# Redesigning a nanobody against a fibronectin type-III domain protein

The target is a fibronectin type-III domain-containing protein from *Cafeteria roenbergensis*.

Target sequence: MAAASADGAAPPKPDPPLPQNPQEESIDLEWAAVAGATGYIVLVRLFPEPFESAKEHFVLGDACKTTVSPLRPTSTYGFRLVAVRGTARSEPSEECMMDTQAADCTPKERKCAVM

Starting nanobody, numbered sequentially along the chain: QVQLVESGGGLVQAGGSLKVSCAASGRGFSTLTMAWFRQAPGKEREFVSGINYLGSTKYADSVKGRFTISRDNTKNTVSLQMDSLKPEDTAVYYCAALYGLRGGSYREEYFSYWGQGTQVTVSS

Predicted complex (target, then binder):
């Protein structure tokens, strides 16, 4: 985490993002714009892995929405939102959770896997 | 961080009605999935009813048709209207919350935030 400057103080801790539109291998997220933010990062973990091992998903520009992919089907993911101002990062939001959908088990596709 | 406070518990005669409410404080109420659990003396805590942030509801079989869960995002509250109460509904009722959704399951270990509970007693 980069240190905040006097004019580049870290943005406030965001509200949790709102997960939507779960697919087999992706989940959409949206959130309210955070005051002072110039960008966002989503921390992504596969439950039950701890958040310390979460991957960073960088959001394009200053958008307040993203699609997180690729994800595993039939799996539970946790997300926390981080707001960014220059090099300064907010505290992560509280975690929100969402499941991906089950894999499509058609005869020509072998995506029907659980671990 | 979310704080949950239940209210509306009390003593009621069998066949009567009672409404319990849960006030949530903190940010992002509209993103919360809310649930009611209950624990009778000597029993494990069990799921009663839930309402996710999209408004979809779920009920334990033992309360279907008698209990109605609702939410008010302008007041940051969730309520459980309990009709046709039976002595076996006697329990401490707990409000619980989670940001987001976890499948169709309302397992208590999924919920991050809990109230202190409110006692509901149904006399014969």
């Amino acid at each position: 985490m980069a240190a905040a400057s006097a004019d580049g103080a870290a943005p406030p801790k965001p509200d949790p993002p709102l997960p939507q539109n779960p697919q087999e291998e992706s989940i959409d997220l949206e959130w309210a714009a955070v005051a002072g933010a110039t960008g966002y990062i989503v921390l992504v973990r596969l439950f039950p892995e701890p958040f310390e091992s979460a991957k960073e998903h960088f959001v394009l520009g200053d958008a307040c929405k993203t699609t997180v992919s690729p994800l595993r089907p039939t799996s539970t993911y946790g997300f926390r939102l981080v707001a960014v101002r220059g090099t300064a990062r907010s505290e992560p939001s509280e975690e929100c959770m969402m499941d991906t959908q089950a894999a499509d088990c058609t005869p020509k596709e072998r995506k029907c896997a659980v671990m | 961080q979310v704080q949950l406070v239940e209210s509306g518990g009390g003593l009621v005669q069998a066949g009567g009605s009672l409404k319990v409410s849960c006030a949530a404080s903190g940010r992002g109420f509209s993103t919360l999935t809310m649930a009611w659990f209950r624990q009778a003396p000597g029993k494990e805590r069990e799921f009663v009813s839930g309402i996710n942030y999209l408004g979809s509801t779920k009920y334990a079989d033992s309360v279907k048709g008698r209990f109605t869960i609702s939410r008010d995002n302008t007041k940051n509250t969730v309520s459980l209207q309990m009709d046709s109460l039976k002595p076996e509904d006697t329990a401490v009722y707990y409000c619980a919350a989670l940001y987001g959704l976890r499948g169709g399951s309302y397992r208590e270990e999924y919920f991050s935030y809990w109230g202190q509970g409110t006692q509901v007693t149904v006399s014969s």

All structures and binding outcomes here are computational predictions, and none has been measured.

## Y99V+G100L

In the binder's CDR3, Y99 rests against target P16, E94 and C96 and shares a backbone hydrogen bond with M97. Its neighbor G100 grazes target P19, C96 and M97. Y99V+G100L is predicted to strongly disfavor binding.

No reliable bound arrangement emerges. Valine may be too short to cover the tyrosine's patch, or leucine may crowd the interface. The starting nanobody remains the parent, the design on which the next replacements are made.

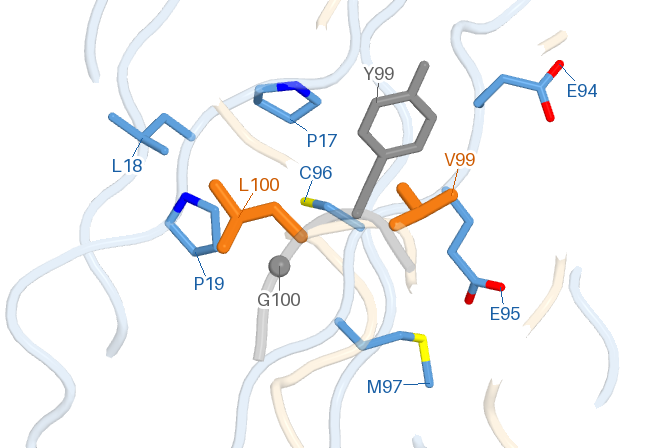
Y99V+G100L laid onto the parent's pose near target P19, E94, C96 and M97, with old side chains gray, new ones orange and target residues blue. These views use one predicted model apiece and draw its polar contacts as dashes; the discussion ignores those that don't recur across predictions.

## G28D+R102T

Binder G28, in CDR1, brushes target D15, while R102, in CDR3, lies against target T76 and M97. The G28D+R102T variant is expected to lose much of the parent's affinity.

Its placement is uncertain. An aspartate beside D15 could cause charge repulsion, and threonine lacks arginine's reach.

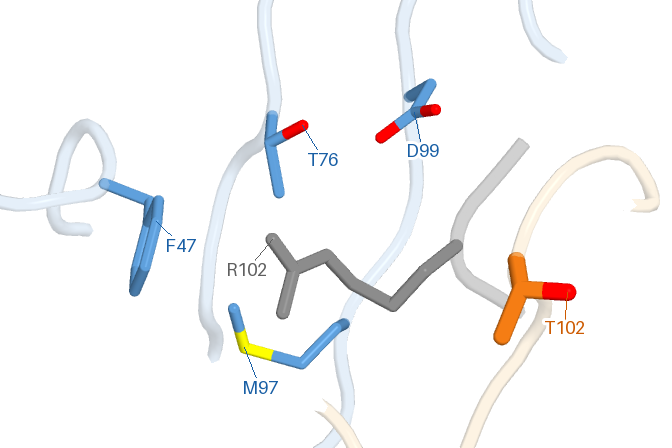
R102T laid onto the parent's pose beside target F47, T76, M97 and D99.

## G28T+T31M

This design pairs binder G28, at the edge of target D15, with CDR1's T31, which contacts target L18. Relative to the parent, G28T+T31M greatly strengthens the modelled association.

T28 now nestles against target D15, and M31 reaches P16. Elsewhere, binder L101 gains contact with target M98, while binder R27 stops packing against D15 but keeps its salt bridge there. Threonine adds surface without negative charge, and flexible methionine suits a nonpolar proline ring, so either could contribute. This design becomes the parent.

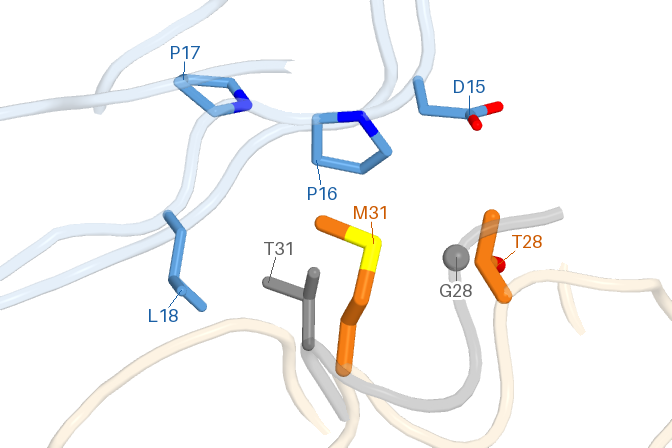
G28T+T31M beside target D15, P16, P17 and L18.

## Y99A+Y110F

Binder Y99 now covers target P16, E94, E95 and C96. Further along CDR3, Y110 touches target F47 and T76, hydrogen bonding to the latter. The predicted effect of Y99A+Y110F is a sharp reduction in binding.

The complex cannot be modelled with confidence. Alanine removes a broad ring and phenylalanine removes a hydroxyl. The ring seems the larger loss, though the pair does not separate them.

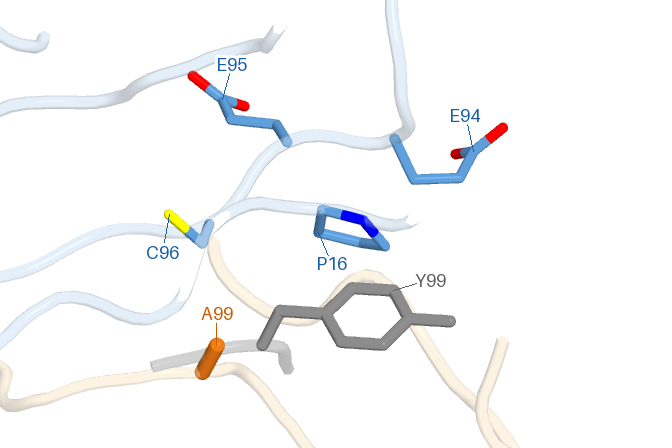
Y99A beside target P16, E94, E95 and C96.

## Y99F+Y110D

The same binder tyrosines change here, Y99 on the patch around target C96 and Y110 against target F47 and T76. Y99F+Y110D heavily disfavors computed binding.

There is no dependable pose to inspect. Position 99 keeps its ring, so its hydroxyl may matter, or a charged aspartate may sit poorly beside the target's nonpolar F47.

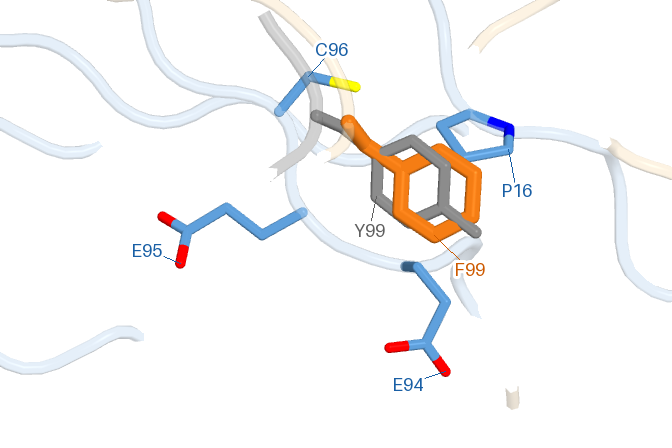
Y99F with target P16, E94, E95 and C96.

## G100L+E109Y

Within CDR3, G100 skims target P19, C96 and M97, and E109 leans on target F47. The G100L+E109Y variant is predicted to lose a great deal of affinity.

As with the earlier G100L design, no convincing complex forms. That suggests leucine is too bulky at 100, although it is never tested alone.

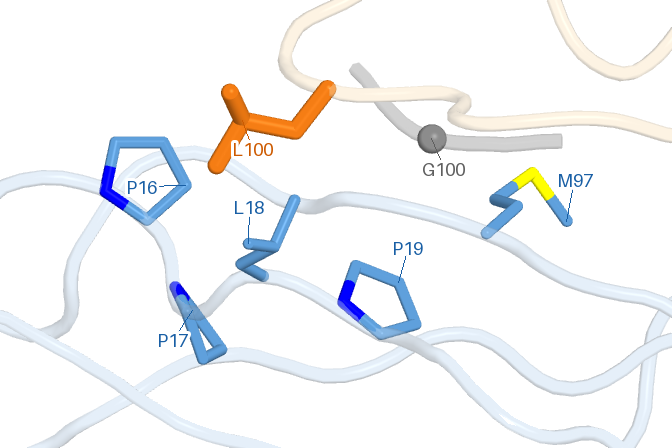
G100L near target P16, L18, P19 and M97.

## L101M+Y113G

Binder L101 forms a backbone hydrogen bond with target M97 and touches M98 and D99. At the end of CDR3, Y113 hydrogen bonds to target E94. Compared with the parent, L101M+Y113G weakens the predicted association.

M101 keeps the backbone bond but loses the packing, and G113 makes no lasting contact. Losing the bond to E94 is a plausible cost, and glycine may also loosen the loop.

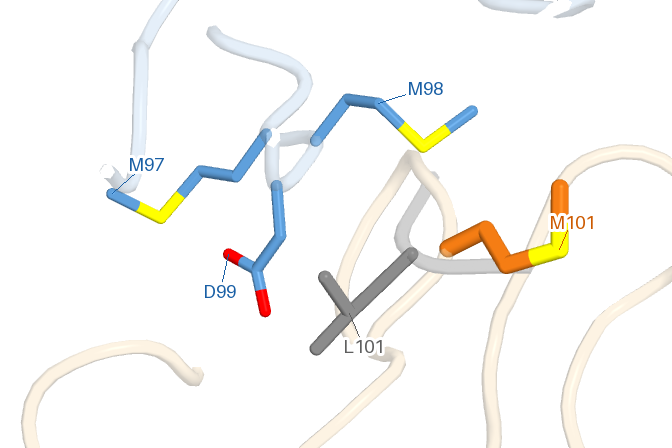
L101M beside target M97, M98 and D99.

## L98Y

Binder L98, near the start of CDR3, sits against target M97. What L98Y does to computed binding is cut it severely.

The nanobody can no longer be placed reliably. Since this replacement comes alone, the loss belongs to it, perhaps because a larger, rigid ring does not fit the leucine's space.

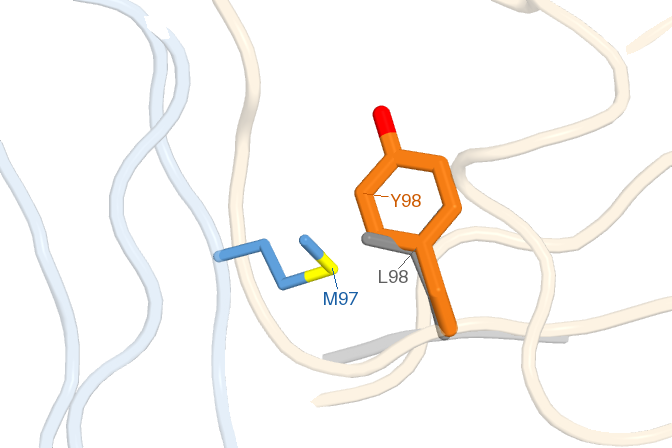
L98Y laid onto the parent's pose next to target M97.

## M31R+Y53W

Binder M31 contacts target P16. In CDR2, Y53 rests on target L18 and hydrogen bonds to the backbone of P19. M31R+Y53W is expected to disfavor binding by a wide margin.

R31 hydrogen bonds to the target backbone at P16 and P17 and touches L18, but W53 has no stable contact. The new bonds apparently fail to offset the lost methionine and tyrosine contacts, or the cost of bringing a charge onto a nonpolar stretch.

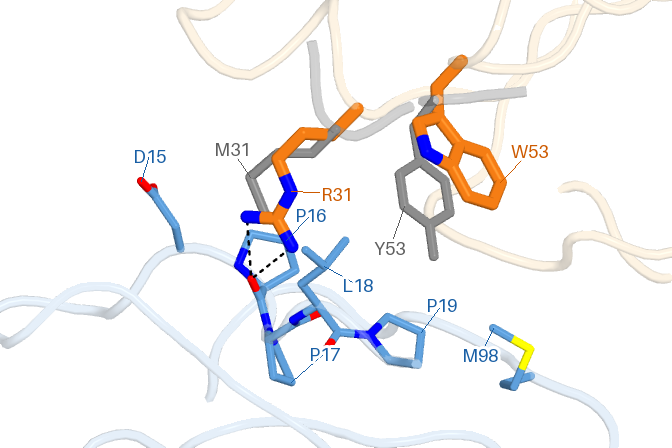
M31R+Y53W along target P16, P17, L18 and P19.

## Y99R

Here binder Y99, which spans target P16, E94, E95 and C96, changes alone. The Y99R variant suffers a large loss of predicted affinity.

No trustworthy pose results, even though arginine might seem a match for the glutamates. The site probably depends more on tyrosine's shape and packing than on charge pairing.

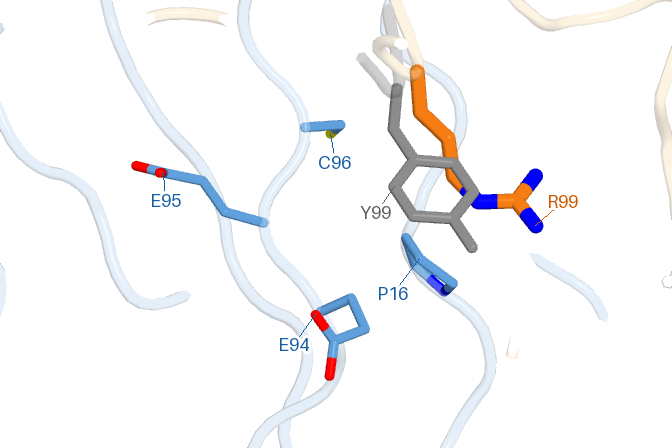
Y99R near target P16, E94, E95 and C96.

## L101F

Binder L101 lies along target M98 and D99, with its backbone bonded to M97. Relative to the parent, L101F leaves the modelled association about the same.

F101 retains the backbone bond and gives up the packing, which suggests that leucine's side-chain contacts contribute little. The parent keeps L101.

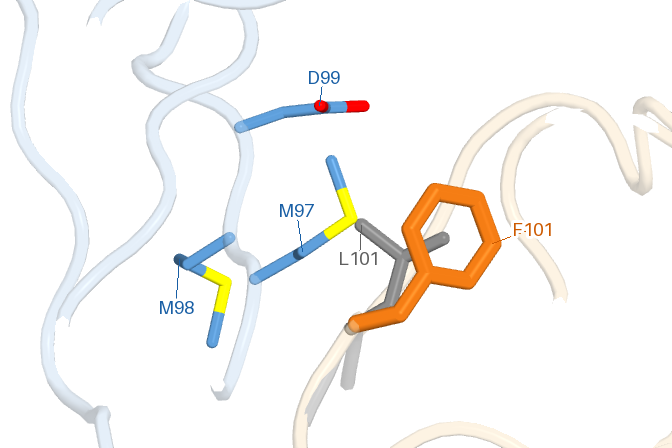
L101F beside target M97, M98 and D99.

## R27W+L101M

In CDR1, R27 forms a salt bridge with target D15, while binder L101 runs along target M97 to D99. The computed effect of R27W+L101M is a steep drop in binding.

The bound geometry is unresolved. Because position 101 tolerates phenylalanine, suspicion falls on R27W, which removes the charge that pairs with D15.

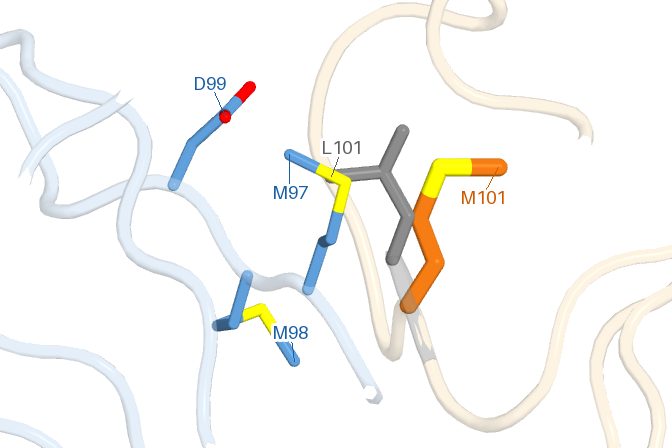
L101M with target M97, M98 and D99.

## Y99L+Y113W

Both binder tyrosines meet target E94, Y99 as part of its broad patch and Y113 through a hydrogen bond. Y99L+Y113W is predicted to work strongly against binding.

The design finds no well-defined position on the target. Leucine is nonpolar but lacks a flat ring, and tryptophan cannot reproduce tyrosine's hydroxyl, so both changes could hurt.

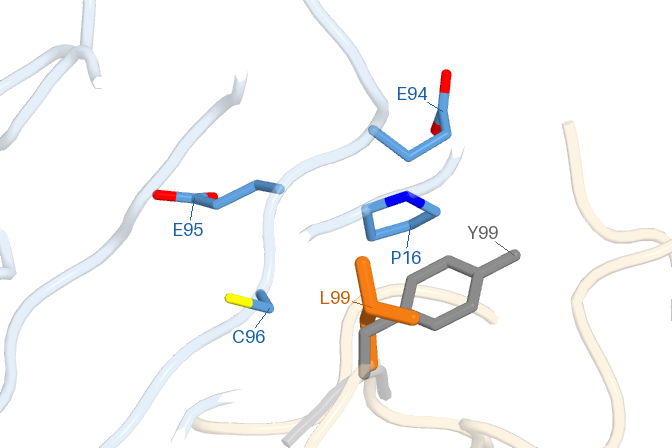
Y99L laid onto the parent's pose near target P16, E94, E95 and C96.

## L101F+E109D

Binder L101 contacts target M97 to D99, and binder E109 touches target F47. The L101F+E109D variant is expected to roughly keep the parent's affinity.

F101 again holds only the backbone bond, and D109 still reaches F47, so a shorter acid seems adequate there. Neither replacement is carried forward.

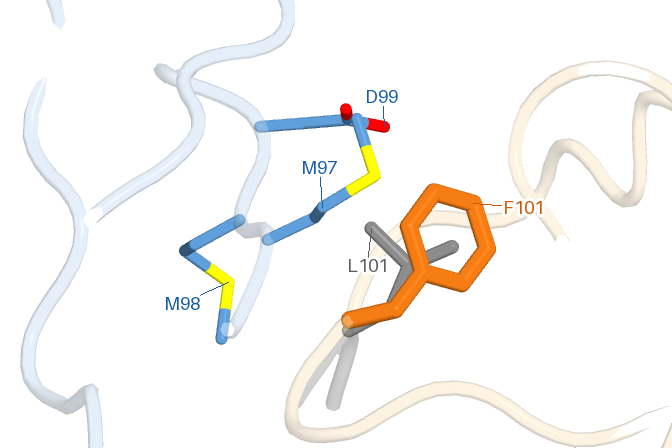
L101F near target M97, M98 and D99.

## G100A+S112K

Binder G100 makes only glancing contact with target P19, C96 and M97, and S112, also in CDR3, has no consistent target partner. Against the parent, G100A+S112K strengthens the predicted association.

A100 packs against target P19 and binder L101 gains packing with M97, although binder Y53 loses its hydrogen bond to P19. K112 still has no regular contact. Alanine's methyl group probably fills a small gap, but lysine could help indirectly, for instance through attraction to this acidic target. Both enter the new parent.

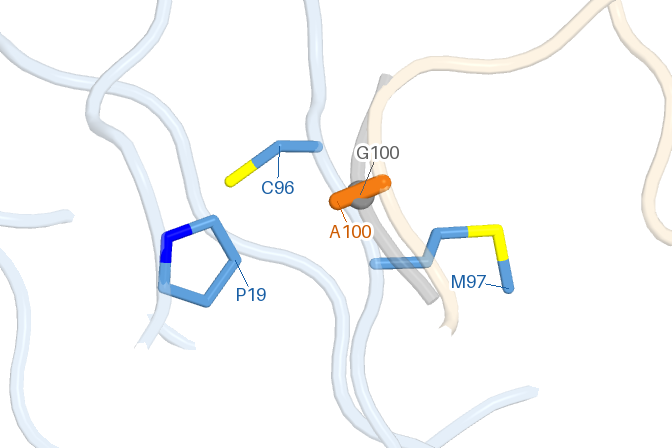
G100A beside target P19, C96 and M97.

## L101W+Y113R

Binder L101 now rests against target M97 and M98, and binder Y113 still hydrogen bonds to target E94. What L101W+Y113R does to modelled binding is reduce it.

W101 keeps its M97 contacts and trades M98 for a hydrogen bond to target D99. R113 forms a salt bridge with E94, and binder L98 loses touch with M97. These contacts look reasonable and do not readily explain the decline.

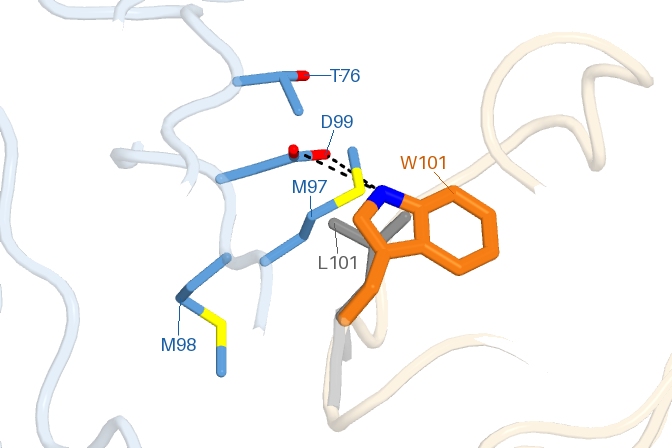
L101W among target T76, M97, M98 and D99.

## R27K+L98E

Binder R27 pairs with the charge of target D15, and binder L98 contacts target M97. R27K+L98E strongly disfavors binding in the prediction.

No credible pose is found. Lysine preserves the positive charge, so the likelier problem is a charged glutamate in leucine's nonpolar setting, though arginine's geometry may matter too.

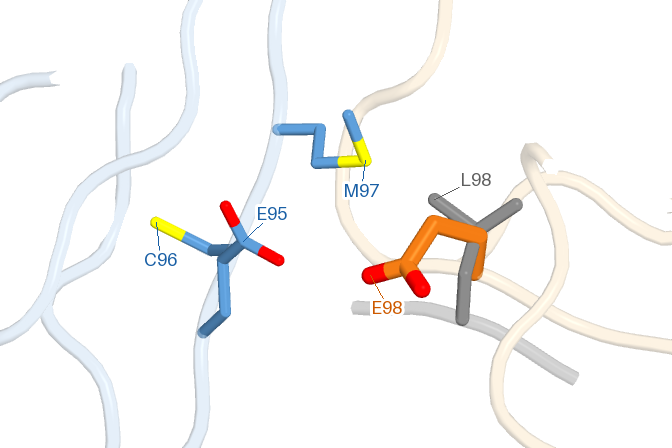
L98E near target E95, C96 and M97.

## L101K

Binder L101 bonds to the backbone of target M97 and lies against M97 and M98. The L101K variant is predicted to gain affinity.

K101 keeps the backbone bond, packs against target M97 and D99, and forms a salt bridge with D99. Lysine's hydrocarbon stem likely stands in for leucine while its tip adds charge pairing. The gain comes despite binder L98 losing contact with M97 and binder Y110 letting go of target T76. This design becomes the parent.

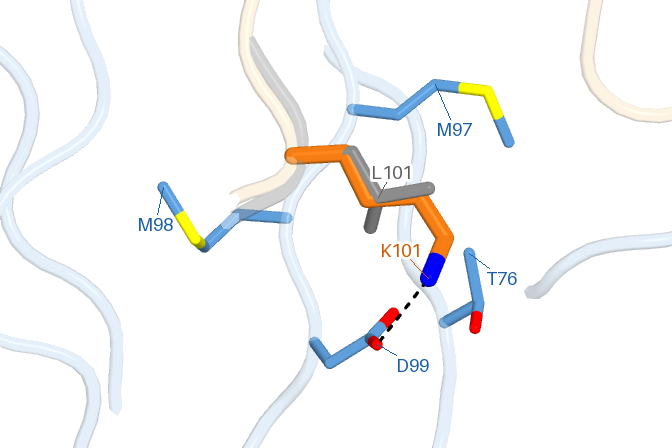
L101K among target T76, M97, M98 and D99.

## G103H+Y113Q

In CDR3, G103 only just reaches target D99, and Y113 hydrogen bonds to target E94. Relative to the parent, G103H+Y113Q weakens the computed association.

H103 merely brushes D99, Q113 scarcely meets E94, and binder K101 stops packing against D99. Glutamine may be too short to hold the hydrogen bond, and histidine may disturb the nearby lysine.

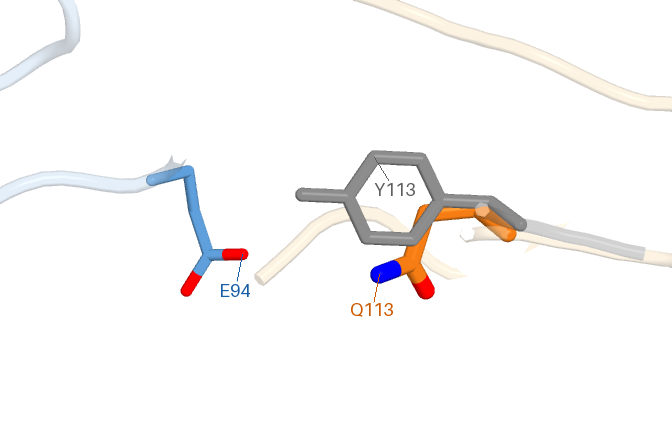
Y113Q beside target E94.

## G28T+T31M+G100A+L101K+S112K

The best design overall carries these replacements. It has a confidently modelled interface and is predicted to bind far better than the starting nanobody.

Final sequence: QVQLVESGGGLVQAGGSLKVSCAASGRTFSMLTMAWFRQAPGKEREFVSGINYLGSTKYADSVKGRFTISRDNTKNTVSLQMDSLKPEDTAVYYCAALYAKRGGSYREEYFKYWGQGTQVTVSS

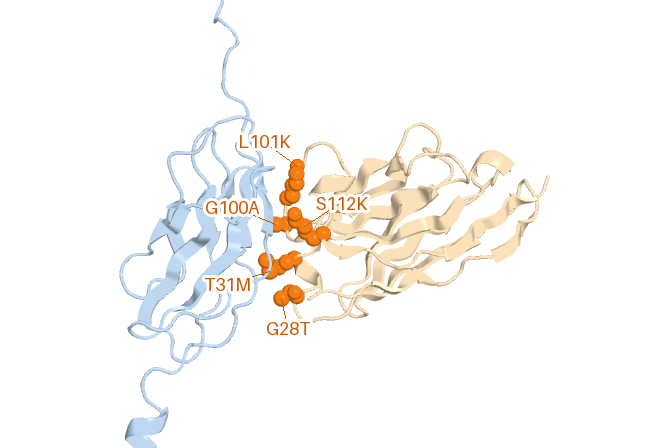
The final complex, with the target pale blue, the binder pale orange and the side chains that differ from the start as orange spheres.

## What this target wants from a binder

The predictions favor a CDR3 whose backbone hydrogen bonds to target M97 through binder positions 99 and 101. The preferred side chains are tyrosine at 99 to cover target P16, E94 and C96, a small alanine at 100 against target P19, and lysine at 101 to pair with target D99.

In CDR1, they favor arginine at 27 and neutral threonine at 28 beside target D15, with methionine at 31 on target P16 and L18. Around this core, binder Y53 rests on target L18, binder E109 and Y110 meet target F47, and binder Y113 hydrogen bonds to target E94.

The clearest things to avoid are arginine at 99 and tyrosine at 98. Paired replacements argue more tentatively against any other change to Y99, bulk at 100, acids at 28, 98 or 110, and giving up R27, Y53 or Y113. Positive charge helps predicted binding at 101 yet harms it at 99, so a nearby target acid is not enough reason to add it.